The target is serine acetyltransferase from Segatella copri.

Target sequence: MNFIRNRKFRAGPQTSLEGVICPQNSYKQQEIKVFGRSGGVLFYIASDYYRYFGKRDSIICILFKMLFSLDRGVKFLLWYRLASQKNPLRPLAIVVHKILSLRYCIYFPRQIKAGYGLYLSHSMSIVVHPNTIIGNNCNISQFVNIGSNKGTPAIIGDNVYIGPMTCLVEDVHIGNNVTIGAGSVVTHDIPNNSTAVGSPAKVINLNNPARFIMNKYSN

Starting minibinder sequence: MDDEEFDKMVDQLLDDPTMSPEDYRKLIEEVREAAKFLIEFLKEYAKEKNSPEMEKLIKEFEEDLMEDLDEFQEFFEKIFEEEKKKK

Structure prediction before any mutation:
């Protein structure tokens, strides 16, 4: 029975929550030294910041720009990251994340295991099942619904672009470097390095990896 | 309060706000202390940059944040008082 759907097939070998993450410049060493704790939360925050702003800054500058951004997606992600890991702001972040979830109409629970460099495009009406696993450098667009009636998580690899109004149903496995076209209904696994569109979604290209992922954060 | 106790209290509040008055008070204290820490951190940054614009943004943020926290607290206290009336 477990062989009918290989959740660890080569389309998405593992989540990046355990992955080694190495910024391209020396700011990582300075920022990690400043916190001196897990270091994980600041790394994820800086990685998301890079996806939106295309640059690396001091952690203080990053926090300020994310807090006061006109982009609700980057503001929401700051509080999501702070709510999902231990840090001095976590009590506040759990409450603020809930408030912003209601205010922005985003259901992205703090339990979700999402890799670095997450990008929420036009962040409204995004609904993600709490057991979902998301890799590094993913884009989730407006009106995306990732659900599961079975409690089995959907697993999304690295460098995945999920176009607007896409529904991922069942416990699908999405590979690495995948583009899912707007309005798709994904009912089956999607292999690495492919583009899938339609309802039900079908692979239309195997040599056009995720084209719309800007400011990709390197480990 | 340890992190597991805090997480459990927050989950109870967000899913079913029937926590005891003591649990509620502990949660609110933790939230407000974290808010104070963040505001002080931002004010230090604005002072370093010597920017009146940043100071204005931080003041507005502080006011908006405290209003949100006050409304959150009032919502919970209203639910708690209604539960007491049913006894």
């Amino acid at each position: 029975m477990n062989f009918i759907r290989n959740r660890k097939f080569r389309a998405g070998p593992q989540t990046s929550l355990e992955g080694v993450i190495c910024p391209q410049n020396s700011y990582k060493q300075q920022e990690i030294k400043v916190f001196g704790r897990s270091g994980g939360v600041l790394f994820y925050i800086a990685s998301d910041y890079y996806r939106y702003f295309g640059k690396r800054d001091s952690i203080i500058c990053i926090l300020f720009k994310m807090l006061f951004s006109l982009d609700r997606g980057v503001k929401f992600l700051l509080w999501y990251r702070l709510a999902s890991q231990k840090n001095p702001l976590r009590p506040l972040a759990i409450v603020v994340h809930k408030i912003l979830s209601l205010r922005y109409c985003i259901y992205f629970p703090r339990q979700i295991k999402a890799g670095y460099g997450l990008y929420l495009s036009h962040s409204m009406s995004i609904v993600v099942h709490p057991n979902t696993i998301i890799g590094n450098n993913c884009n989730i667009s407006q009106f995306v619904n990732i659900g599961s009636n079975k409690g089995t998580p959907a697993i999304i690899g690295d460098n995945v672009y999920i176009g607007p109004m896409t529904c991922l149903v069942e416990d699908v496995h999405i590979g690495n470097n995948v583009t899912i076209g707007a309005g798709s209904v994904v009912t089956h696994d999607i292999p690495n390095n492919s583009t899938a569109v339609g309802s039900p979604a079908k692979v239309i290209n195997l040599n056009n990896p995720a084209r719309f992922i800007m400011n990709k954060y390197s480990n | 309060m340890d992190d597991e106790e805090f997480d459990k209290m927050v989950d109870q509040l967000l899913d079913d706000p029937t926590m005891s008055p003591e649990d509620y008070r502990k949660l609110i204290e933790e939230v407000r202390e974290a808010a104070k820490f963040l505001i002080e951190f931002l004010k230090e940054y604005a002072k370093e940059k010597n920017s009146p614009e940043m100071e204005k943004l931080i003041k507005e943020f502080e006011e908006d944040l405290m209003e949100d926290l006050d409304e959150f607290q009032e919502f919970f206290e209203k639910i708690f008082e209604e539960e007491k009336k049913k006894k």

All structures and outcomes below are computed predictions, and none comes from a binding measurement.

Each mutant is compared with the template, the best binder so far. The first, M54->L/L65->Y, alters binder helix 3, where M54 touches target F64 and L65 touches target L92. It underperforms severely in silico. No reliable binding pose emerges; tyrosine may be too bulky beside target L92, but its effect cannot be separated from that at position 54.

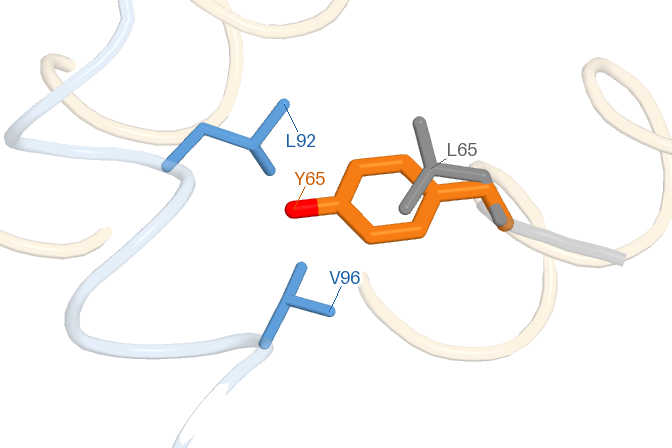
L65->Y near target L92 and V96, with the old side chain gray, the new one orange and target residues blue. Throughout, dashed lines are the polar contacts of just the one model drawn; the text counts only contacts that most of the models share.

In L42->M/M54->W, the original leucine rests against target L67 and the methionine against target F64. Predicted affinity decreases sharply. Both new side chains meet target F64, while binder L57 loses it, binder L38 leaves target W79, and the salt bridge from binder D68 to target R103 breaks. Crowding around F64 may shift the binder.

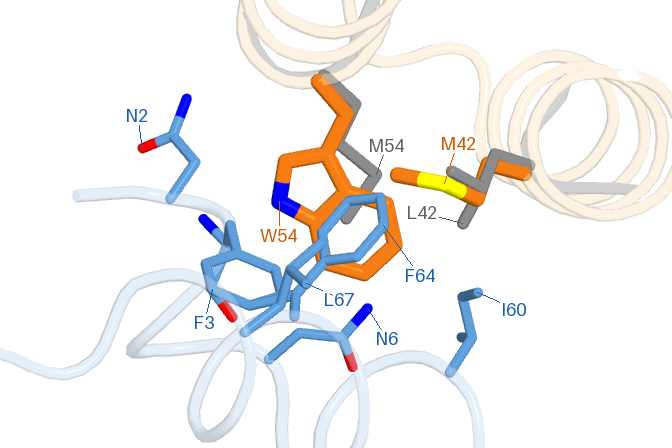
L42->M/M54->W with target I60, F64 and L67.

V10->F/E33->K replaces a helix 1 valine that contacts target I94 and a helix 2 glutamate with no stable partner. The modelled interface improves, and this mutant becomes the template. Binder F10 reaches target V95 as well as I94, while K33 stays free. Fuller coverage of these hydrophobic residues is the likely cause, although the substitutions are not tested separately.

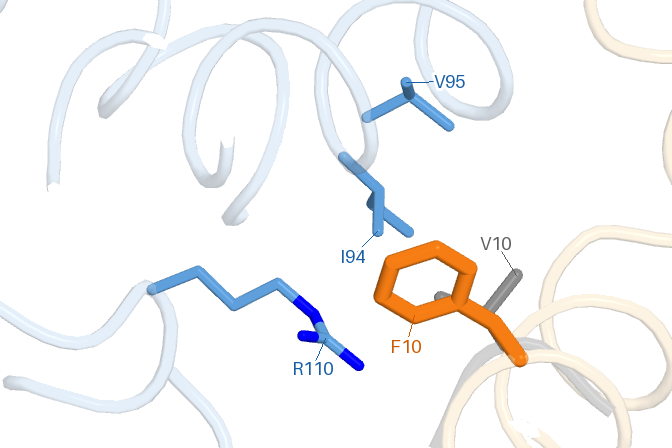
V10->F with target I94, V95 and R110.

P21->D/K86->R changes binder positions in helices 2 and 3 that have no lasting contact with the target. The mutant outperforms the template in silico and replaces it. Neither new residue engages the target, so the contacts do not explain the gain.

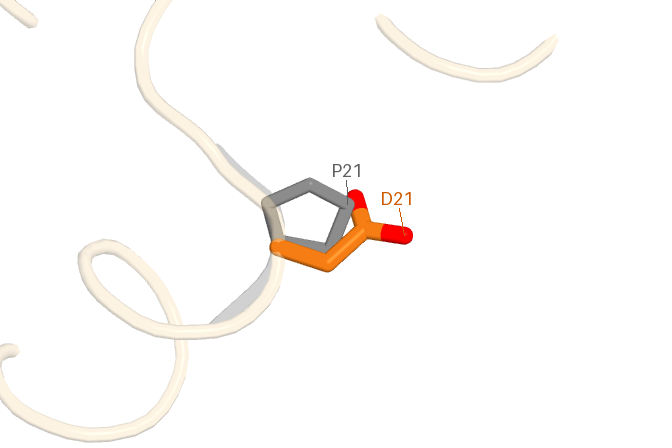
P21->D, with no target residue close enough to be drawn.

V31->F/Y45->K alters helix 2, where V31 sits against target P91, L92 and V95, and Y45 against target I60 and F64. Predicted affinity is essentially unchanged, so the template stays. Binder F31 gives up target L92 and K45 gives up target F64, while binder F72 gains target I99. These changes may offset one another.

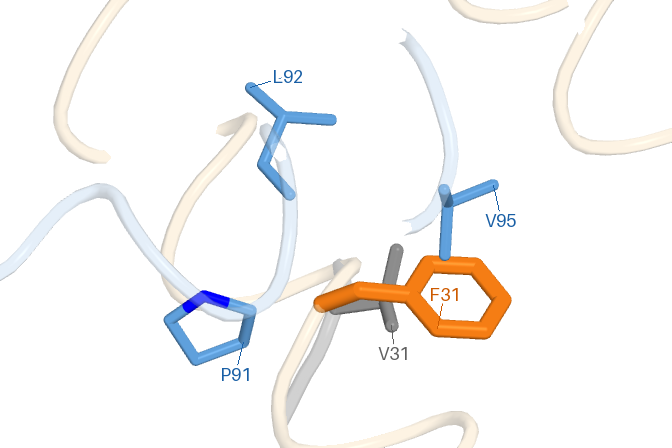
V31->F with target P91, L92 and V95.

V31->W/F72->D replaces the same valine and a helix 3 phenylalanine that also touches target V95. The modelled interface deteriorates drastically, and the binder has no dependable pose. Aspartate would put a charge against a hydrophobic surface, and tryptophan may exceed the space that accommodates phenylalanine at position 31.

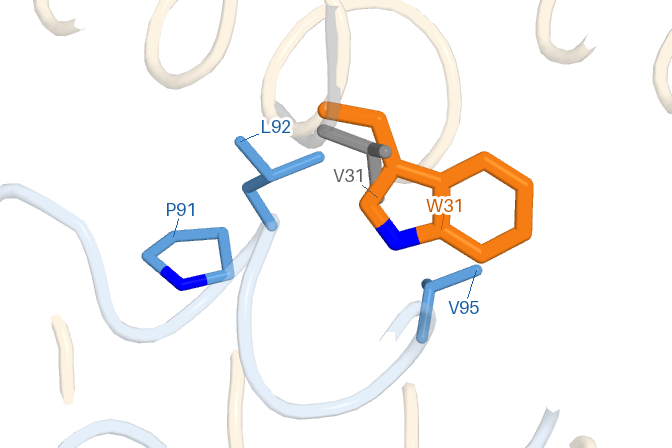
V31->W with target P91, L92 and V95.

In V31->L/A35->L/F61->H, the original valine and alanine both contact target L92, and the phenylalanine lies on target L67 and F68. This mutant is predicted to bind far more weakly. Its placement is uncertain, but the added bulk around target L92 and the more polar ring at position 61 are both plausible liabilities.

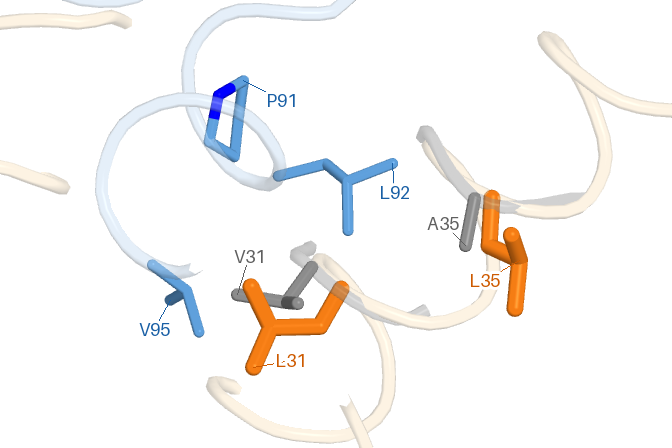
V31->L/A35->L with target P91, L92 and V95.

A35->F/M54->P/D68->M changes the binder residues that touch target L92, touch target F64 and pair with target R103, respectively. Predicted affinity decreases. Binder F35 and P54 keep the same partners, and M68 trades the salt bridge for contact with target V96 and I99. The lost charge pair, helix strain from proline or bulk at position 35 could each contribute.

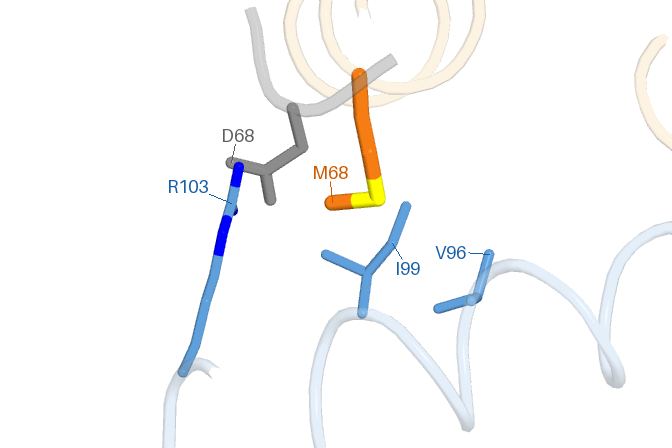
D68->M with target V96, I99 and R103.

L14->W/Y45->F/E53->K involves a helix 1 leucine against target K98, the tyrosine on target I60 and F64, and a glutamate with no regular partner. The mutant is predicted to bind more tightly and becomes the template. Binder W14 spans target K98 and L102, F45 retains only target I60, and K53 stays free. The broad indole ring, which suits the aliphatic stem of a lysine and a nearby leucine, is a plausible but unisolated source of the gain.

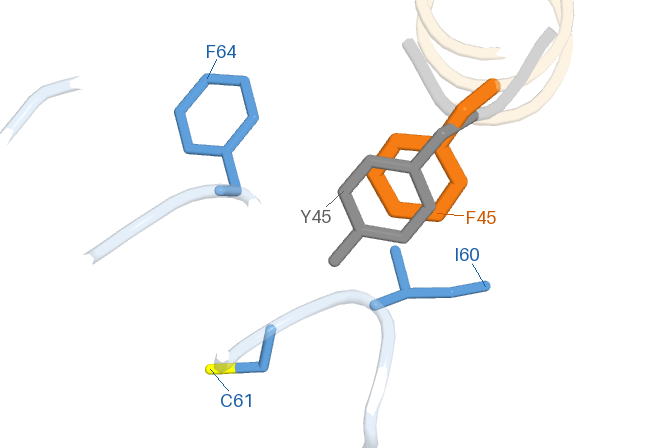
Y45->F with target I60, C61 and F64.

W14->Q/F37->A removes that indole and a helix 2 ring that covers target P88 and L89. The modelled interface deteriorates. Binder Q14 only grazes target K98 and A37 makes no persistent contact, suggesting that lost nonpolar coverage at one or both sites is responsible.

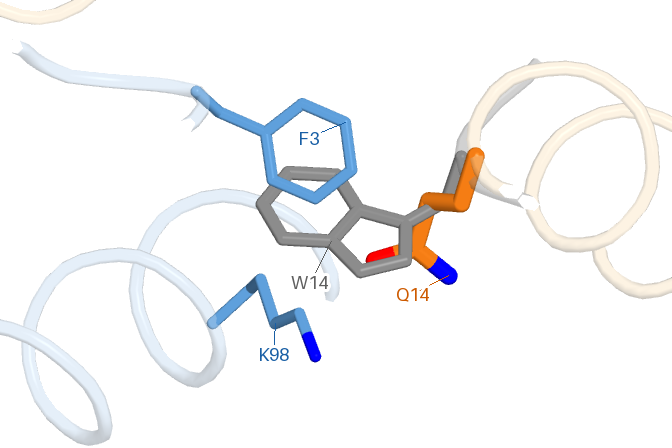
W14->Q with target F3 and K98.

In F6->L/A35->I/L38->M, the original residues meet target P91 and I94, target L92, and target W79 and L89, respectively. The mutant underperforms in silico. Binder M38 adds target L67 and I35 keeps target L92, but L6 loses target I94. Binder D3, F10 and W14 also lose packing against target R90, K98 and L102, respectively, so helix 1 may sit less well.

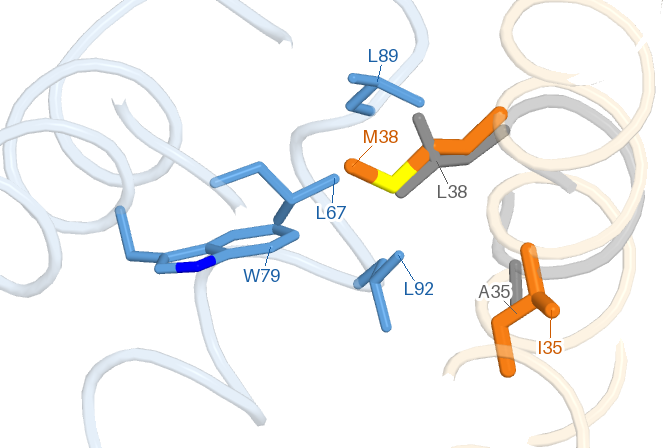
A35->I/L38->M with target L67, W79, L89 and L92.

F61->Y/F75->M changes the ring on target L67 and F68 and a helix 3 residue without a stable target contact. Predicted affinity holds about level, and the template is retained. Binder Y61 keeps both partners and M75 has none, so the added hydroxyl appears to be tolerated.

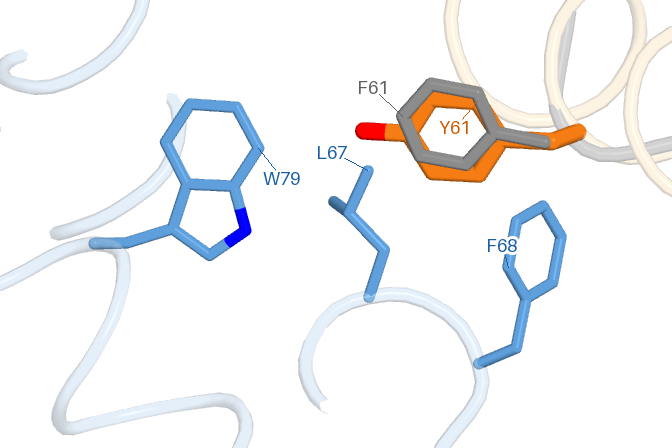
F61->Y with target L67, F68 and W79.

F10->L/A35->Y replaces a ring that now touches target I94, V95 and K98, along with the alanine facing target L92. The modelled interface deteriorates markedly. Binder Y35 still meets target L92, but L10 reaches only target I94, and binder W14 loses target L102. The result fits a preference for a large side chain at position 10 and a small one at 35.

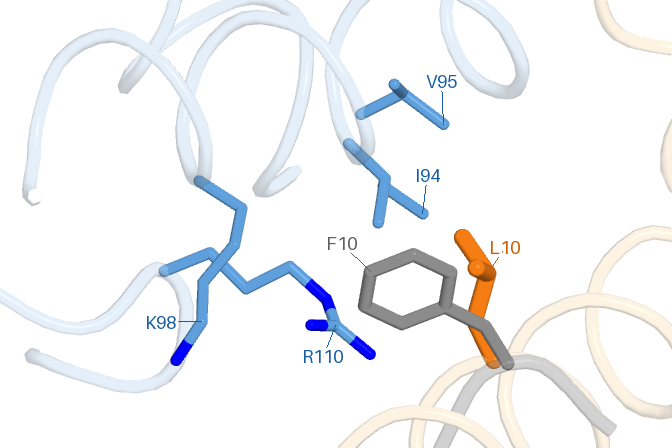
F10->L with target I94, V95, K98 and R110.

F37->Y/E71->I alters the ring on target P88 and L89 and a helix 3 glutamate with no consistent partner. The mutant performs on a par with the template in silico and is not carried forward. Binder Y37 preserves both contacts and I71 adds none, suggesting that either ring can cover this loop edge.

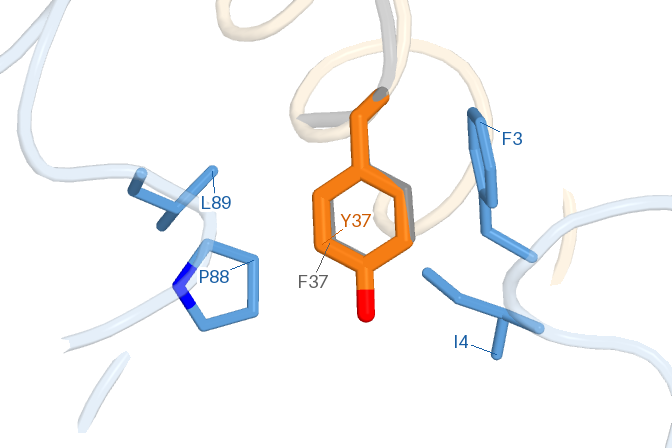
F37->Y with target F3, I4, P88 and L89.

W14->Y/E71->W exchanges the tryptophan on target K98 and L102 and the same free glutamate. Weaker binding is predicted. Binder Y14 just brushes target K98 and misses L102, while W71 makes only marginal contact with target I99. Like leucine and glutamine, tyrosine seems unable to match the reach of tryptophan at position 14.

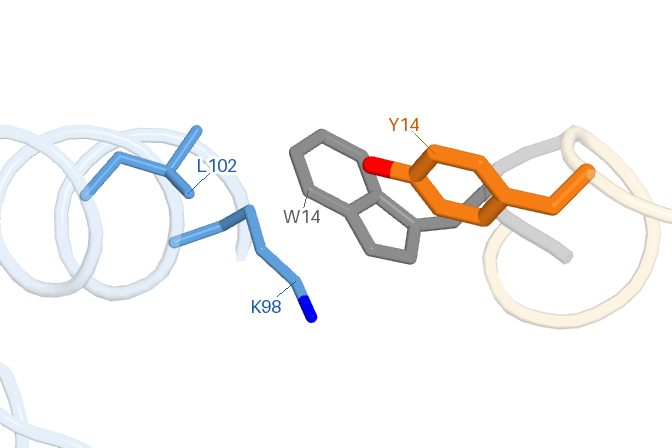
W14->Y with target K98 and L102.

In D3->Y/D7->E/D64->R, binder D3 originally forms a salt bridge with target R90, D7 pairs with target R90 and R110, and D64 has no fixed partner. Predicted affinity decreases. Binder E7 keeps its salt bridges, and Y3 lies along target K86, N87, P88 and P91, hydrogen bonding to the N87 backbone. However, position 3 loses its charge pair and binder R64 approaches target R103, so poorer electrostatics may outweigh the added packing.

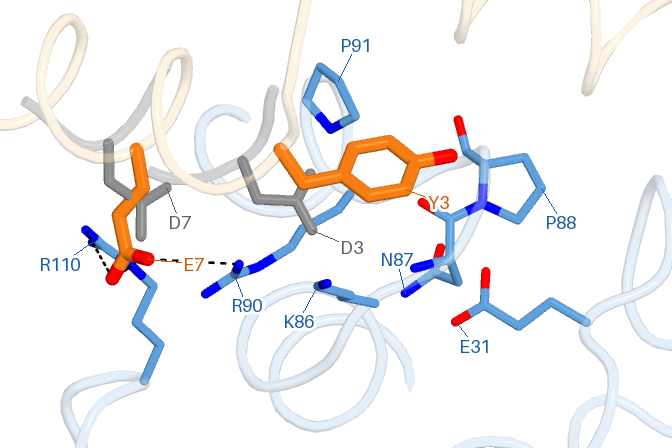
D3->Y/D7->E with target K86, N87, P88, R90, P91 and R110.

E30->Y/L42->R/E67->R replaces binder residues that touch target P91, touch target L67 and have no stable contact, respectively. The mutant underperforms in silico by a wide margin. Binder Y30 stays on target P91, but neither arginine finds a partner. Losing the leucine's hydrophobic contact probably hurts, as may adding positive charge opposite a basic target.

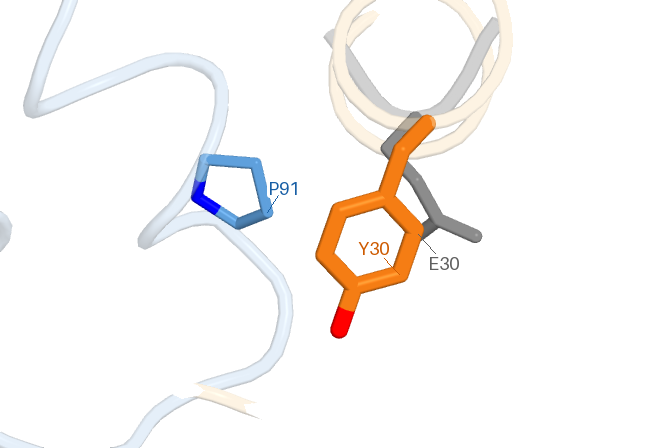
E30->Y with target P91.

F6->P/D7->N/L42->I changes the ring on target P91 and I94, the aspartate paired with target R90 and R110, and the leucine on target L67. The modelled interface deteriorates. Binder I42 adds target F68, but P6 scarcely reaches target P91, and N7 exchanges its salt bridges for a hydrogen bond and packing with target R90. Binder F10 and W14 also lose target K98 and L102, respectively, consistent with a loosened or distorted helix 1.

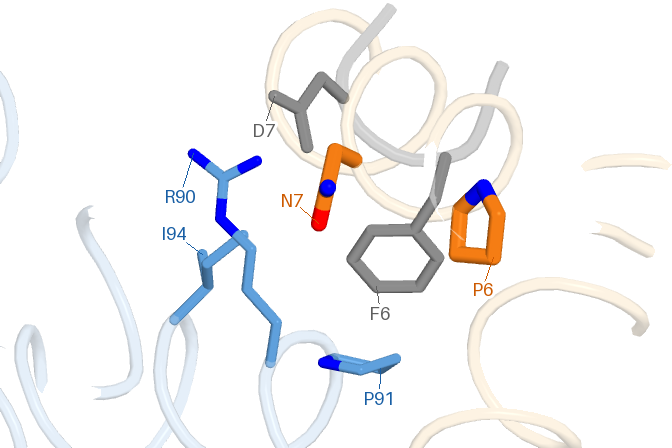
F6->P/D7->N with target R90, P91 and I94.

The best design overall carries V10->F/L14->W/P21->D/E33->K/Y45->F/E53->K/K86->R. It greatly outperforms the starting binder in silico, and its interface is modelled with confidence.

Final minibinder sequence: MDDEEFDKMFDQLWDDPTMSDEDYRKLIEEVRKAAKFLIEFLKEFAKEKNSPKMEKLIKEFEEDLMEDLDEFQEFFEKIFEEEKKRK

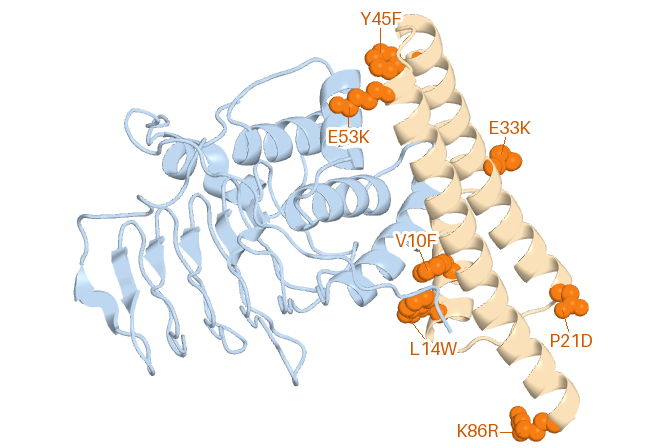
The final complex, with the target pale blue, the binder pale orange and side chains that differ from the start as orange spheres.

The predictions favor a binder that covers the target's hydrophobic helices and places acids against the neighboring arginines, although every mutant combines substitutions and individual preferences remain inferences. On binder helix 1, they favor phenylalanine at positions 6 and 10 over target P91, I94 and V95, and tryptophan at 14 across target K98 and L102. Acidic residues at binder positions 3, 7 and 11 pair with target R90 and R110, and one at 68 pairs with target R103.

Around target L92 and V95, the favored arrangement keeps binder A34 and A35 small and V31, L65, L69 and F72 hydrophobic. Phenylalanine or tyrosine serves at binder position 37, on target P88 and L89, and at 61, on target L67 and F68. Binder L38, F41, L42, F45, M54, L57 and I58 complete the nonpolar cover of target I60, L63, F64, L67, F68, W79 and L89.

The predictions argue against enlarging binder position 35, shrinking the rings at 6, 10 and 14, and replacing L42 or M54. They also disfavor charges at hydrophobic positions 42 and 72, prolines within the contacting helices, and removing acids or adding positive charge next to the target's arginines.